# Residue replacements in a nanobody designed against a Dam-replacing protein

The target is the Dam-replacing protein HTH domain-containing protein from Moraxellaceae.

Target sequence: MAEQTDQQAEYLEMRGLDDQHYQGLILEYLRKFKQAKRADFEKLLIDKLPQILDEDQRRHRVRNLLQKMRRDGLVEAKGLTWYLKKS

Starting nanobody (VHH), numbered sequentially along the chain: QVQLVESVGGLVQPGDSLRLSCAASGPTFSKYNMAWFRQVPGKEREFVSHISTRGRTNYADSVEGRFTISRDSAKRTVYLQMNTLAPEDTAAYYCAAFRVIVVKGYQFPIFESWGQGTLVTVSS

Predicted starting complex, target first:
Amino acid sequence: MAEQTDQQAEYLEMRGLDDQHYQGLILEYLRKFKQAKRADFEKLLIDKLPQILDEDQRRHRVRNLLQKMRRDGLVEAKGLTWYLKKS
Amino acid sequence: QVQLVESVGGLVQPGDSLRLSCAASGPTFSKYNMAWFRQVPGKEREFVSHISTRGRTNYADSVEGRFTISRDSAKRTVYLQMNTLAPEDTAAYYCAAFRVIVVKGYQFPIFESWGQGTLVTVSS
């Protein structure tokens, strides 16, 4: 799977860019470490998410990111542990 | 890694033009797509424009037709020409360097560097 290409930026939809960036960080984390719990993603993103969000709002944002990524076939969960989705 | 420094912004009148530049240091400028964002205090950063490594551009609807992004690889610099400025353009402007990863056909920008920002004020 190609991880980076300069040609892909031509089609990048720039609305919602923050969420796409956060999802990209989650995907790179899982590629490197193979598995993670939601708390690991919360730590990964703690300094990246808007600082106006309180802790509950940050957890909710992370949960929503993961749910969308699961629906898009990017990640999967076994119990409380998340993985890259095998194709 | 790549360090980004924006030019000094300014205080201008409605209808004026202003050109921002963003100088990159480091050996990998040619590998990064470049973008401009802006932020009004208390709000999330707003996308303004980006330019790919190959020179393809995209603009937020609010600035299309008035702003032009460009890059000069020899000078390792990205520019934002802002014409017909209005009070709603008042913000801190940030340049950013990003790469794109593709997973299962979806594109994800990875922002690796941000400038410190420069203030542009358009008087009312």

All structures and binding effects described here are computed predictions, and none is measured.

## 1. Lys104Arg

With Lys104Arg, predicted target engagement is comparable to that of the starting design, which remains the reference, the best design so far. In the binder's CDR3 loop, lysine rests against target Lys85. Arginine keeps that contact, reaches target Leu74 and hydrogen-bonds to the target backbone at Gly73 and Lys85, but these additions bring no evident advantage.

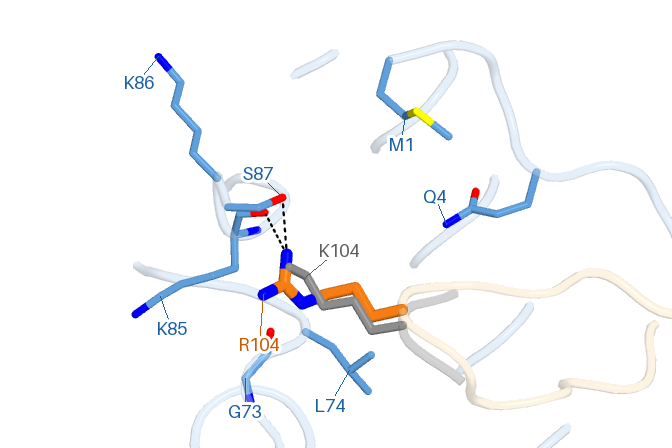
Lys104Arg near target Gly73, Leu74 and Lys85, with the old side chain in gray, the new one in orange and target residues in blue. Dashes in these pictures mark polar contacts in a single prediction; the text goes by what most predictions agree on, which may be fewer bonds.

## 2. Val102Lys

If Val102Lys is introduced, predicted binding improves, and this variant becomes the reference. The CDR3 valine touches target Gln8, whereas lysine lies against target Asp6 and hydrogen-bonds through its own backbone to target Arg31. Elsewhere, binder Asn33 gains hydrogen bonds to the target backbone at Gln7 and Ala9, and binder Thr53 meets target Gln7. A positive side chain may suit the nearby aspartate, although no salt bridge appears.

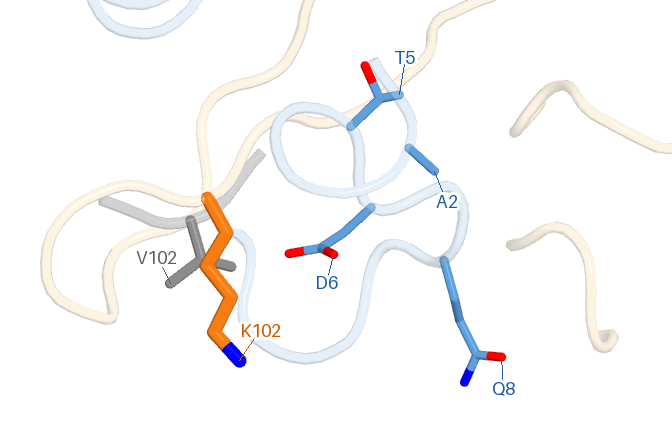
Val102Lys with target Thr5, Asp6 and Gln8.

## 3. Val100Pro and Val103Leu

Once Val100Pro and Val103Leu are in the sequence, predicted affinity is far lower, and the reference stands. In its CDR3, Val100 touches target Asp6 and Ala9 and shares a backbone hydrogen bond with Asp6, while Val103 sits against target Leu27 and Leu74. The variant cannot be placed reliably on the target. Proline may distort the loop, or leucine may fit poorly, but their effects are not separated.

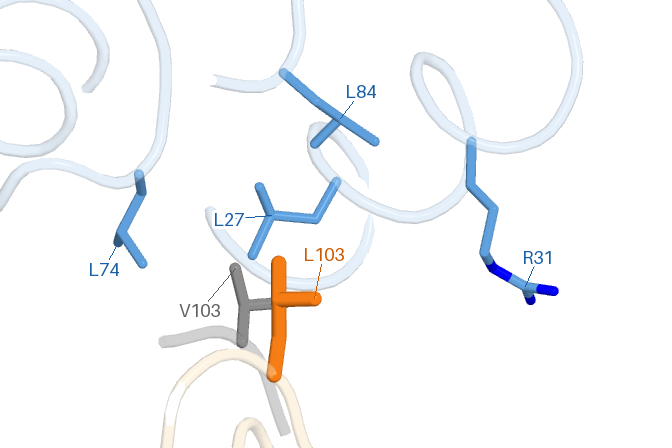
Val103Leu with target Leu27, Arg31, Leu74 and Leu84.

## 4. Asn33Leu and Phe108Tyr

Asn33Leu and Phe108Tyr bring a large predicted loss in complex formation and are not kept. In CDR1, leucine cannot reproduce the asparagine's hydrogen bonds to the target backbone at Gln7 and Ala9, and it finds no stable contact. In CDR3, tyrosine covers the same target residues as phenylalanine: Gln23, Gly24, Leu27 and Leu74. Binder Lys102 and Gln107 also lose hydrogen bonds. The disrupted bonding may matter, as may a new hydroxyl on a largely nonpolar patch.

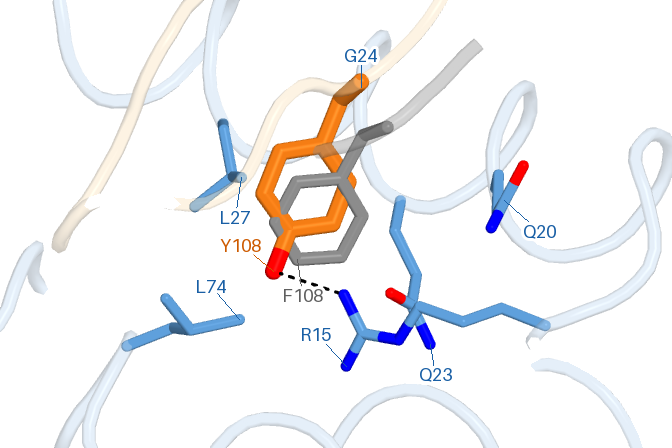
Phe108Tyr with target Gln23, Gly24, Leu27 and Leu74.

## 5. Tyr106Arg and Gln107Glu

With Tyr106Arg and Gln107Glu, modelled target engagement improves, and both join Lys102 in the reference. In CDR3, Tyr106 only grazes target Leu74, whereas arginine forms a salt bridge with target Asp72. Glu107 retains the glutamine's hydrogen bonds to the target backbone from Glu10 to Leu12, though not at Gln8. Binder Lys104 gains a bond to the backbone of target Lys85. The new charge pair is a plausible cause, but neither replacement is tested alone.

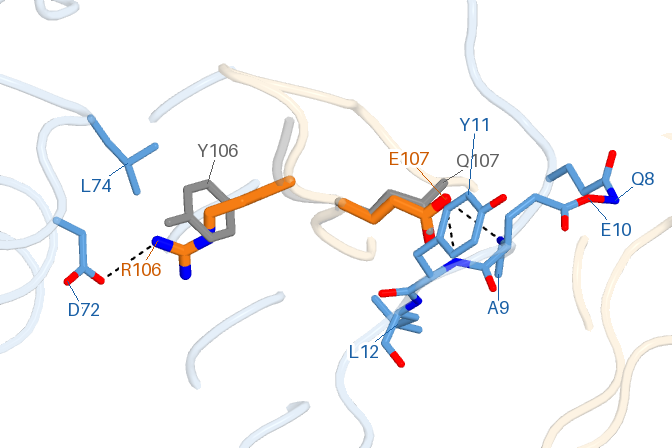
Tyr106Arg and Gln107Glu with target Gln8 to Leu12, Asp72 and Leu74.

## 6. Arg99Thr and Pro109Leu

If Arg99Thr and Pro109Leu are introduced, predicted binding is severely impaired, so neither is retained. In the reference CDR3, Arg99 forms a salt bridge with target Glu28, while Pro109 nestles among target Leu12, Gln20 and His21, its backbone hydrogen-bonded to the histidine. No dependable binding arrangement emerges for the variant. Losing the charge, the proline's rigidity or both could account for this.

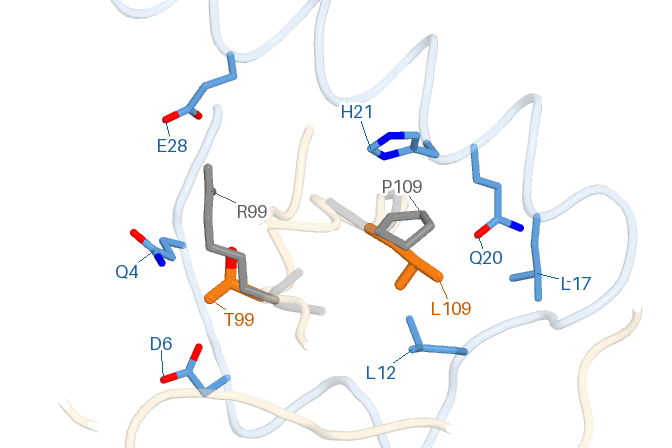
Arg99Thr and Pro109Leu with target Leu12, Gln20, His21 and Glu28.

## 7. Ser52Thr and Ile110Glu

Once Ser52Thr and Ile110Glu are in place, expected affinity falls sharply, and the reference is unchanged. Ser52 in CDR2 touches target Ala9, and Ile110 in CDR3 lies on a target helix at Gly24 and Leu25. The variant's position on the target is uncertain. A carboxylate probably suits this nonpolar surface poorly, especially near target Glu28, although the threonine may also contribute.

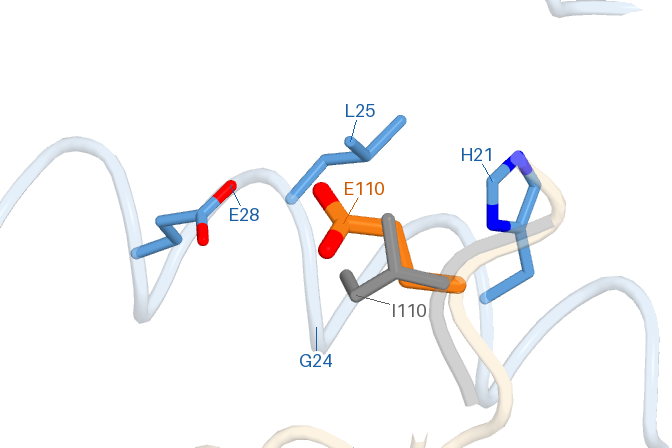
Ile110Glu, with the variant laid onto the earlier design's pose, beside target His21, Gly24, Leu25 and Glu28.

## 8. Lys104Arg

Lys104Arg, now alongside Lys102, Arg106 and Glu107, makes little predicted difference to complex formation and is not adopted. Lysine contacts target Gly73 and Lys85 and hydrogen-bonds to the latter's backbone. Arginine bonds to the backbone of target Gly73 instead. These target loops appear to accept either long, basic side chain.

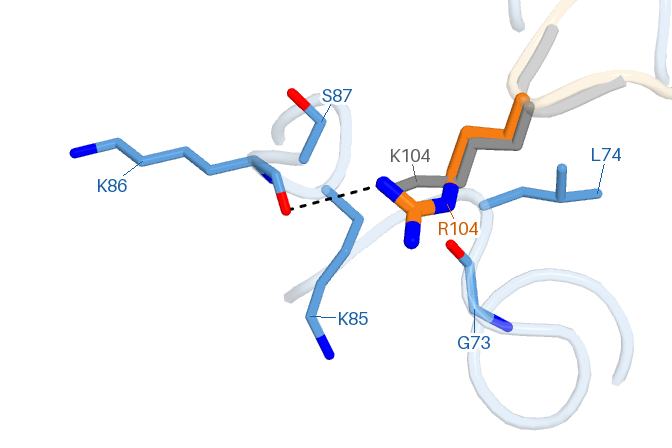
Lys104Arg with target Gly73, Leu74 and Lys85 to Ser87.

## 9. Phe111Tyr

With Phe111Tyr, computed target engagement is comparable to that of the reference, which keeps phenylalanine. Both CDR3 residues lean on target His21 and hydrogen-bond to it through their backbone. Binder His50 also gains contact with target Leu12. Preserving the ring and the backbone bond probably explains why the hydroxyl matters little.

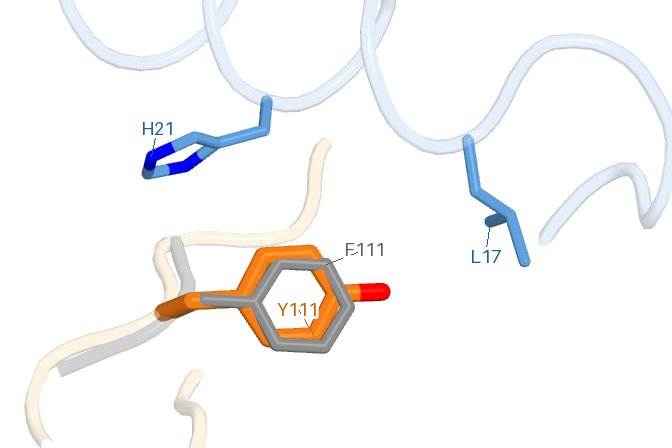
Phe111Tyr with target Leu17 and His21.

## 10. Asn58Ile and Pro109Met

If Asn58Ile and Pro109Met are introduced, predicted binding is much weaker, and both are discarded. The binder shifts, and position 58 in CDR2 moves from target Met14 to Ala9. Binder Met109 retains only target Leu12, giving up the proline's contacts with Gln20 and His21, including the hydrogen bond. This suggests that proline helps seat CDR3, although the CDR2 replacement may share responsibility.

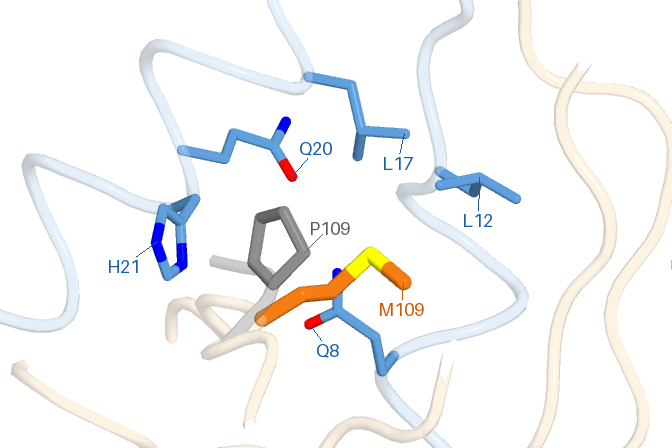
Pro109Met with target Leu12, Gln20 and His21.

## 11. Phe111Pro

Once Phe111Pro is in the sequence, modelled affinity is far lower, and the reference holds. Proline still touches target His21, but the backbone hydrogen bond disappears, as do contacts such as binder Glu107 with target Tyr11. Proline lacks an amide hydrogen and restricts backbone geometry, either of which could break that bond. Removing the aromatic ring may add to the cost.

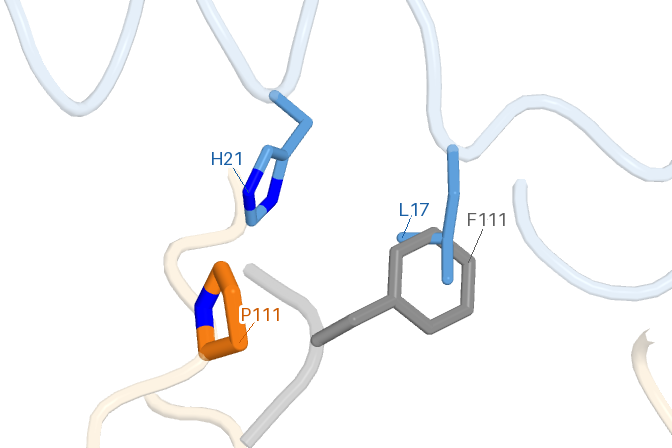
Phe111Pro with target Leu17 and His21.

## 12. Glu107Gly and Phe111Arg

For Glu107Gly and Phe111Arg, the predicted consequence is a large loss in complex formation, and neither is carried forward. Glycine loses the glutamate's hold on target Ala9 to Leu12, and the binder changes position. Arginine preserves the interactions with target His21 and adds a salt bridge to target Asp18. Removal of the side chain at binder position 107 therefore seems the likelier cause, though it is not isolated.

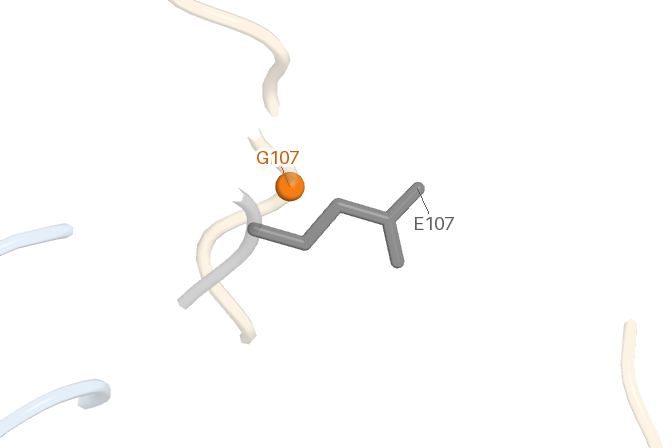
Glu107Gly, with the old binder laid onto the new pose and no target residue close enough to be drawn.

## 13. Pro109Tyr and Phe111Met

With Pro109Tyr and Phe111Met, predicted target engagement is greatly reduced, leaving the reference in place. Tyrosine leaves target Leu12 for Met14 and Leu17, and its backbone bonds to target Gln20 and His21. Methionine keeps the interactions with target His21 and also reaches Leu17. However, the binder moves, and its Phe47, Asn58 and Glu107 lose contacts. The bulky tyrosine may be accommodated at the expense of the wider interface.

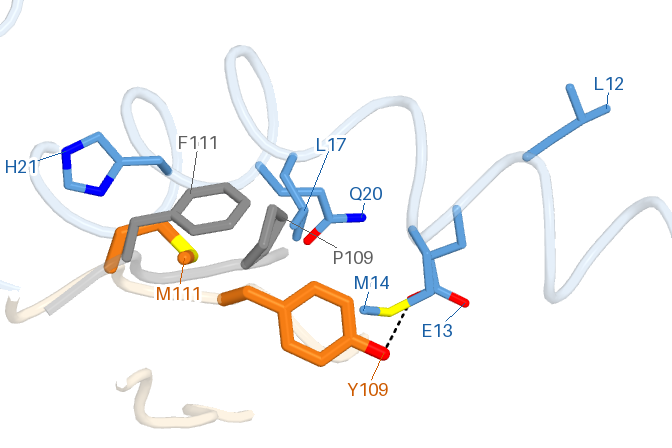
Pro109Tyr and Phe111Met with target Leu12, Met14, Leu17, Gln20 and His21.

## 14. Pro109Phe and Ile110Leu

If Pro109Phe and Ile110Leu are introduced, computed binding deteriorates sharply, and the pair is dropped. The original neighbours together cover target Leu12, Gln20, His21, Gly24 and Leu25, while the variant yields no trustworthy model of the complex. Both replacements are nonpolar, so this part of CDR3 probably depends on shape as well as hydrophobicity.

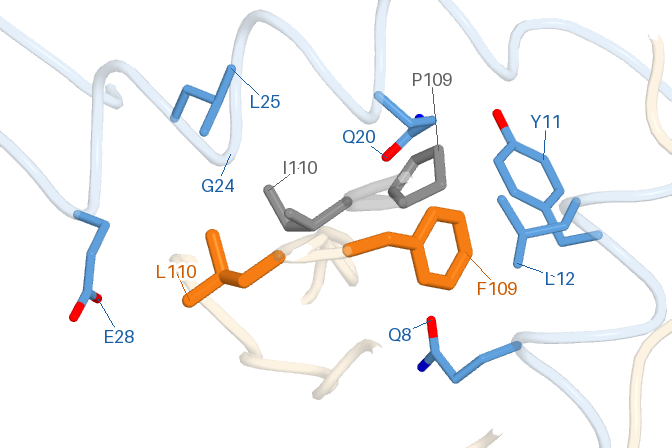
Pro109Phe and Ile110Leu with target Leu12, Gln20, Gly24 and Leu25.

## 15. Val100Gln and Val103Glu

Once Val100Gln and Val103Glu are present, predicted affinity is essentially unchanged, and the reference keeps both valines. Glutamine gives up contacts with target Gln8 and Ala9 and only brushes Leu12. Glutamate stays on target Leu27, reaches Leu74 and forms a salt bridge with Arg31. Binder Ile101 gains contacts while binder Glu107 and Pro109 lose some, so gains and losses may cancel.

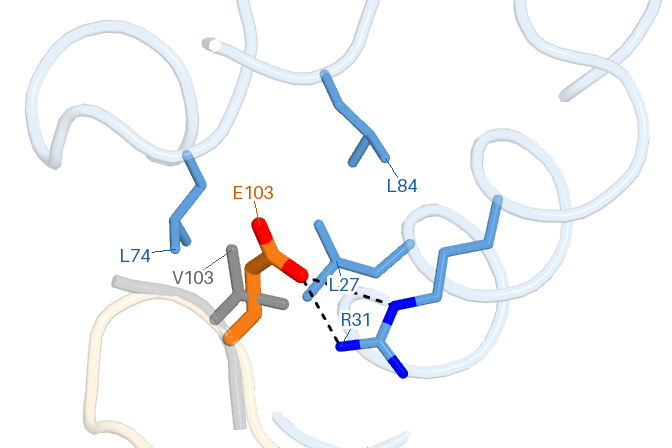
Val103Glu with target Leu27, Arg31 and Leu74.

## 16. Phe98Arg and Lys104Phe

Phe98Arg and Lys104Phe produce a large computed loss in complex formation and are set aside. In the reference CDR3, Phe98 rests on target Ala9 and Leu12, and Lys104 bonds to the backbone of target Lys85. The variant has no reliable placement. Arginine would bring charge to a nonpolar contact, while phenylalanine's side chain cannot donate a hydrogen bond, and either could be responsible.

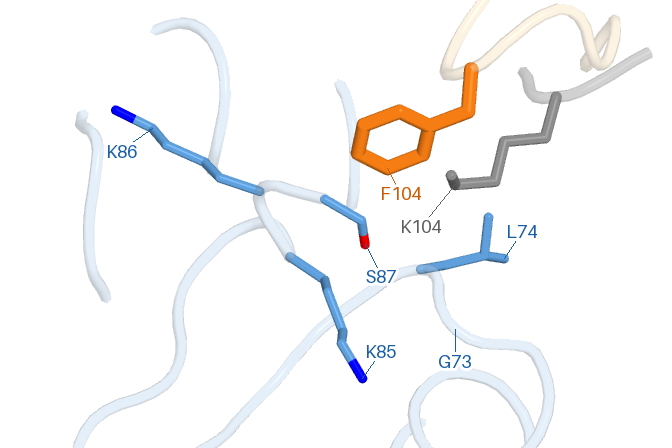
Lys104Phe with target Gly73, Leu74 and Lys85.

## 17. Asn33Asp and Asn58Lys

With Asn33Asp and Asn58Lys, predicted target engagement improves, and this variant becomes the reference. Binder Asp33 loses the asparagine's bonds to target Gln7 and Ala9 and has no persistent contact. Binder Lys58 leaves target Met14 and merely skims Ala9, Glu10 and Glu13. In the framework, Phe37 takes over from Phe47 against target Leu17. These contacts do not explain the gain, although longer-range attraction between the lysine and the target glutamates may contribute.

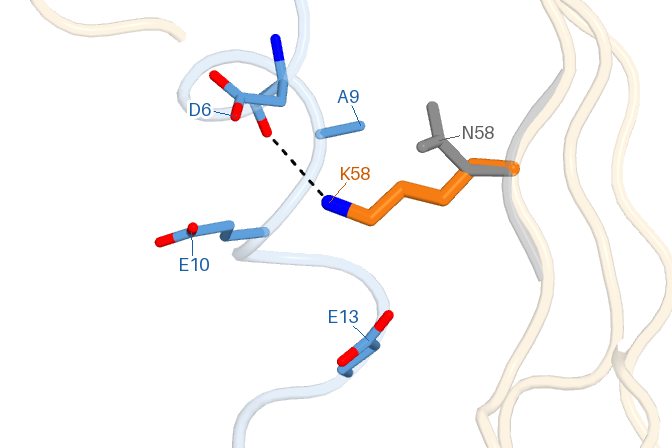
Asn58Lys, with the old binder laid onto the new pose, near target Asp6, Ala9, Glu10 and Glu13.

## 18. Val103Trp and Glu107Gln

If Val103Trp and Glu107Gln are introduced, predicted binding is about the same, and the reference stays. Tryptophan extends from target Leu27 to Leu74, Leu84 and Lys86 and hydrogen-bonds to the Leu74 backbone. Glutamine touches target Gln8 and Tyr11 but lacks the glutamate's hydrogen bond to Tyr11. Binder position 103 apparently has room for a large ring, without a net benefit in this pairing.

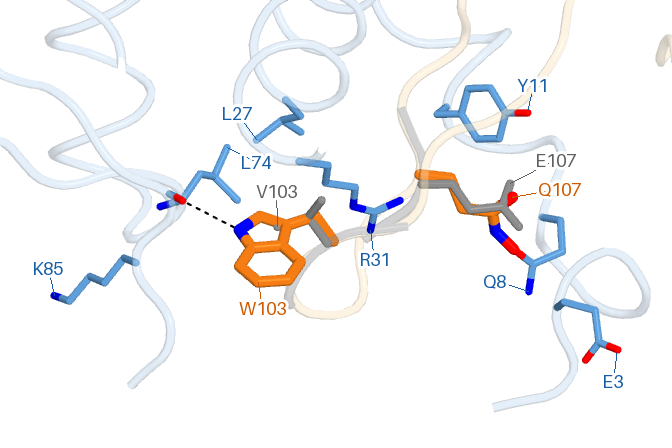
Val103Trp and Glu107Gln with target Gln8, Tyr11, Leu27 and Leu74.

## 19. Phe98Tyr and Ile101Leu

Once Phe98Tyr and Ile101Leu are in the sequence, expected affinity is far lower, and neither is kept. In CDR3, tyrosine retains target Leu12 but loses Tyr11, and leucine retains target Gly24, Leu27 and Glu28 but loses Arg31. Binder Lys104 also parts from target Leu74. These modest changes explain the large drop only in part, and may indicate a need for precise fit at one or both positions.

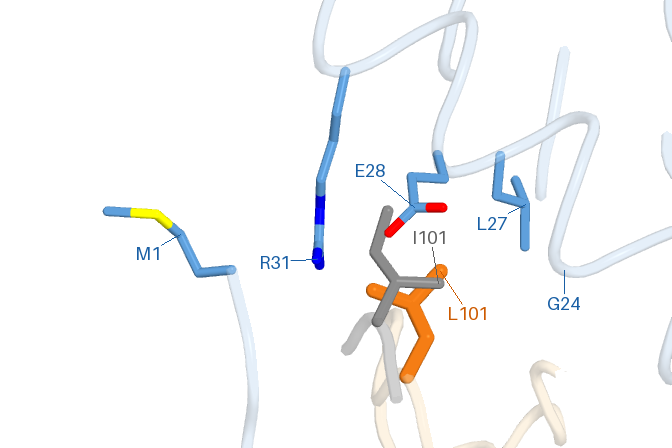
Ile101Leu with target Gly24, Leu27, Glu28 and Arg31.

## Final design and target preferences

The best design overall is variant 17, which carries Asn33Asp, Asn58Lys, Val102Lys, Tyr106Arg and Gln107Glu. Its predicted binding is far better than that of the starting design, and its interface is modelled with confidence.

Final sequence: QVQLVESVGGLVQPGDSLRLSCAASGPTFSKYDMAWFRQVPGKEREFVSHISTRGRTKYADSVEGRFTISRDSAKRTVYLQMNTLAPEDTAAYYCAAFRVIKVKGREFPIFESWGQGTLVTVSS

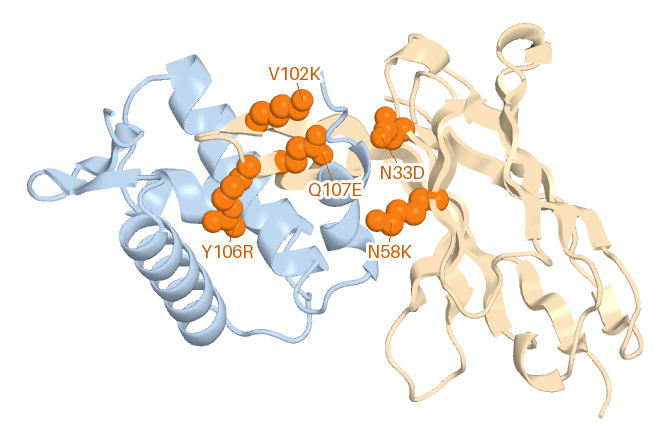
The whole final complex, with the target in pale blue, the binder in pale orange and side chains that differ from the start as orange spheres.

The predictions favor a binder whose CDR3 lays a closely fitted nonpolar surface on the target's helices. Binder Ile101, Phe108 and Ile110 surround target Gly24, binder Phe98 covers target Tyr11 and Leu12, and binder Pro109 meets target Tyr11 and Gln20. Binder position 111 accepts phenylalanine or tyrosine, with its backbone bonded to target His21. Framework Phe37 and Phe47 extend this surface to target Leu17 and Leu12.

Around that core, the favored design pairs opposite charges: binder Arg45, Arg99 and Arg106 with target Asp18, Glu28 and Asp72, respectively. Binder Lys102 is the only replacement predicted to help on its own, while Asp33 with Lys58 and Arg106 with Glu107 are supported as pairs. The binder accepts lysine or arginine at 104 and glutamate or glutamine at 107, and it tolerates glutamate or tryptophan at 103 in the pairings tried.

The predictions disfavor proline at binder position 111 and every variant that replaces Pro109. They also caution against proline at 100, glycine at 107, phenylalanine at 104, charge at 98 or 110, Asn33Leu with Phe108Tyr, and even the conservative Phe98Tyr with Ile101Leu. Except for Phe111Pro, these cautions rest on paired replacements, so each residue's share remains uncertain.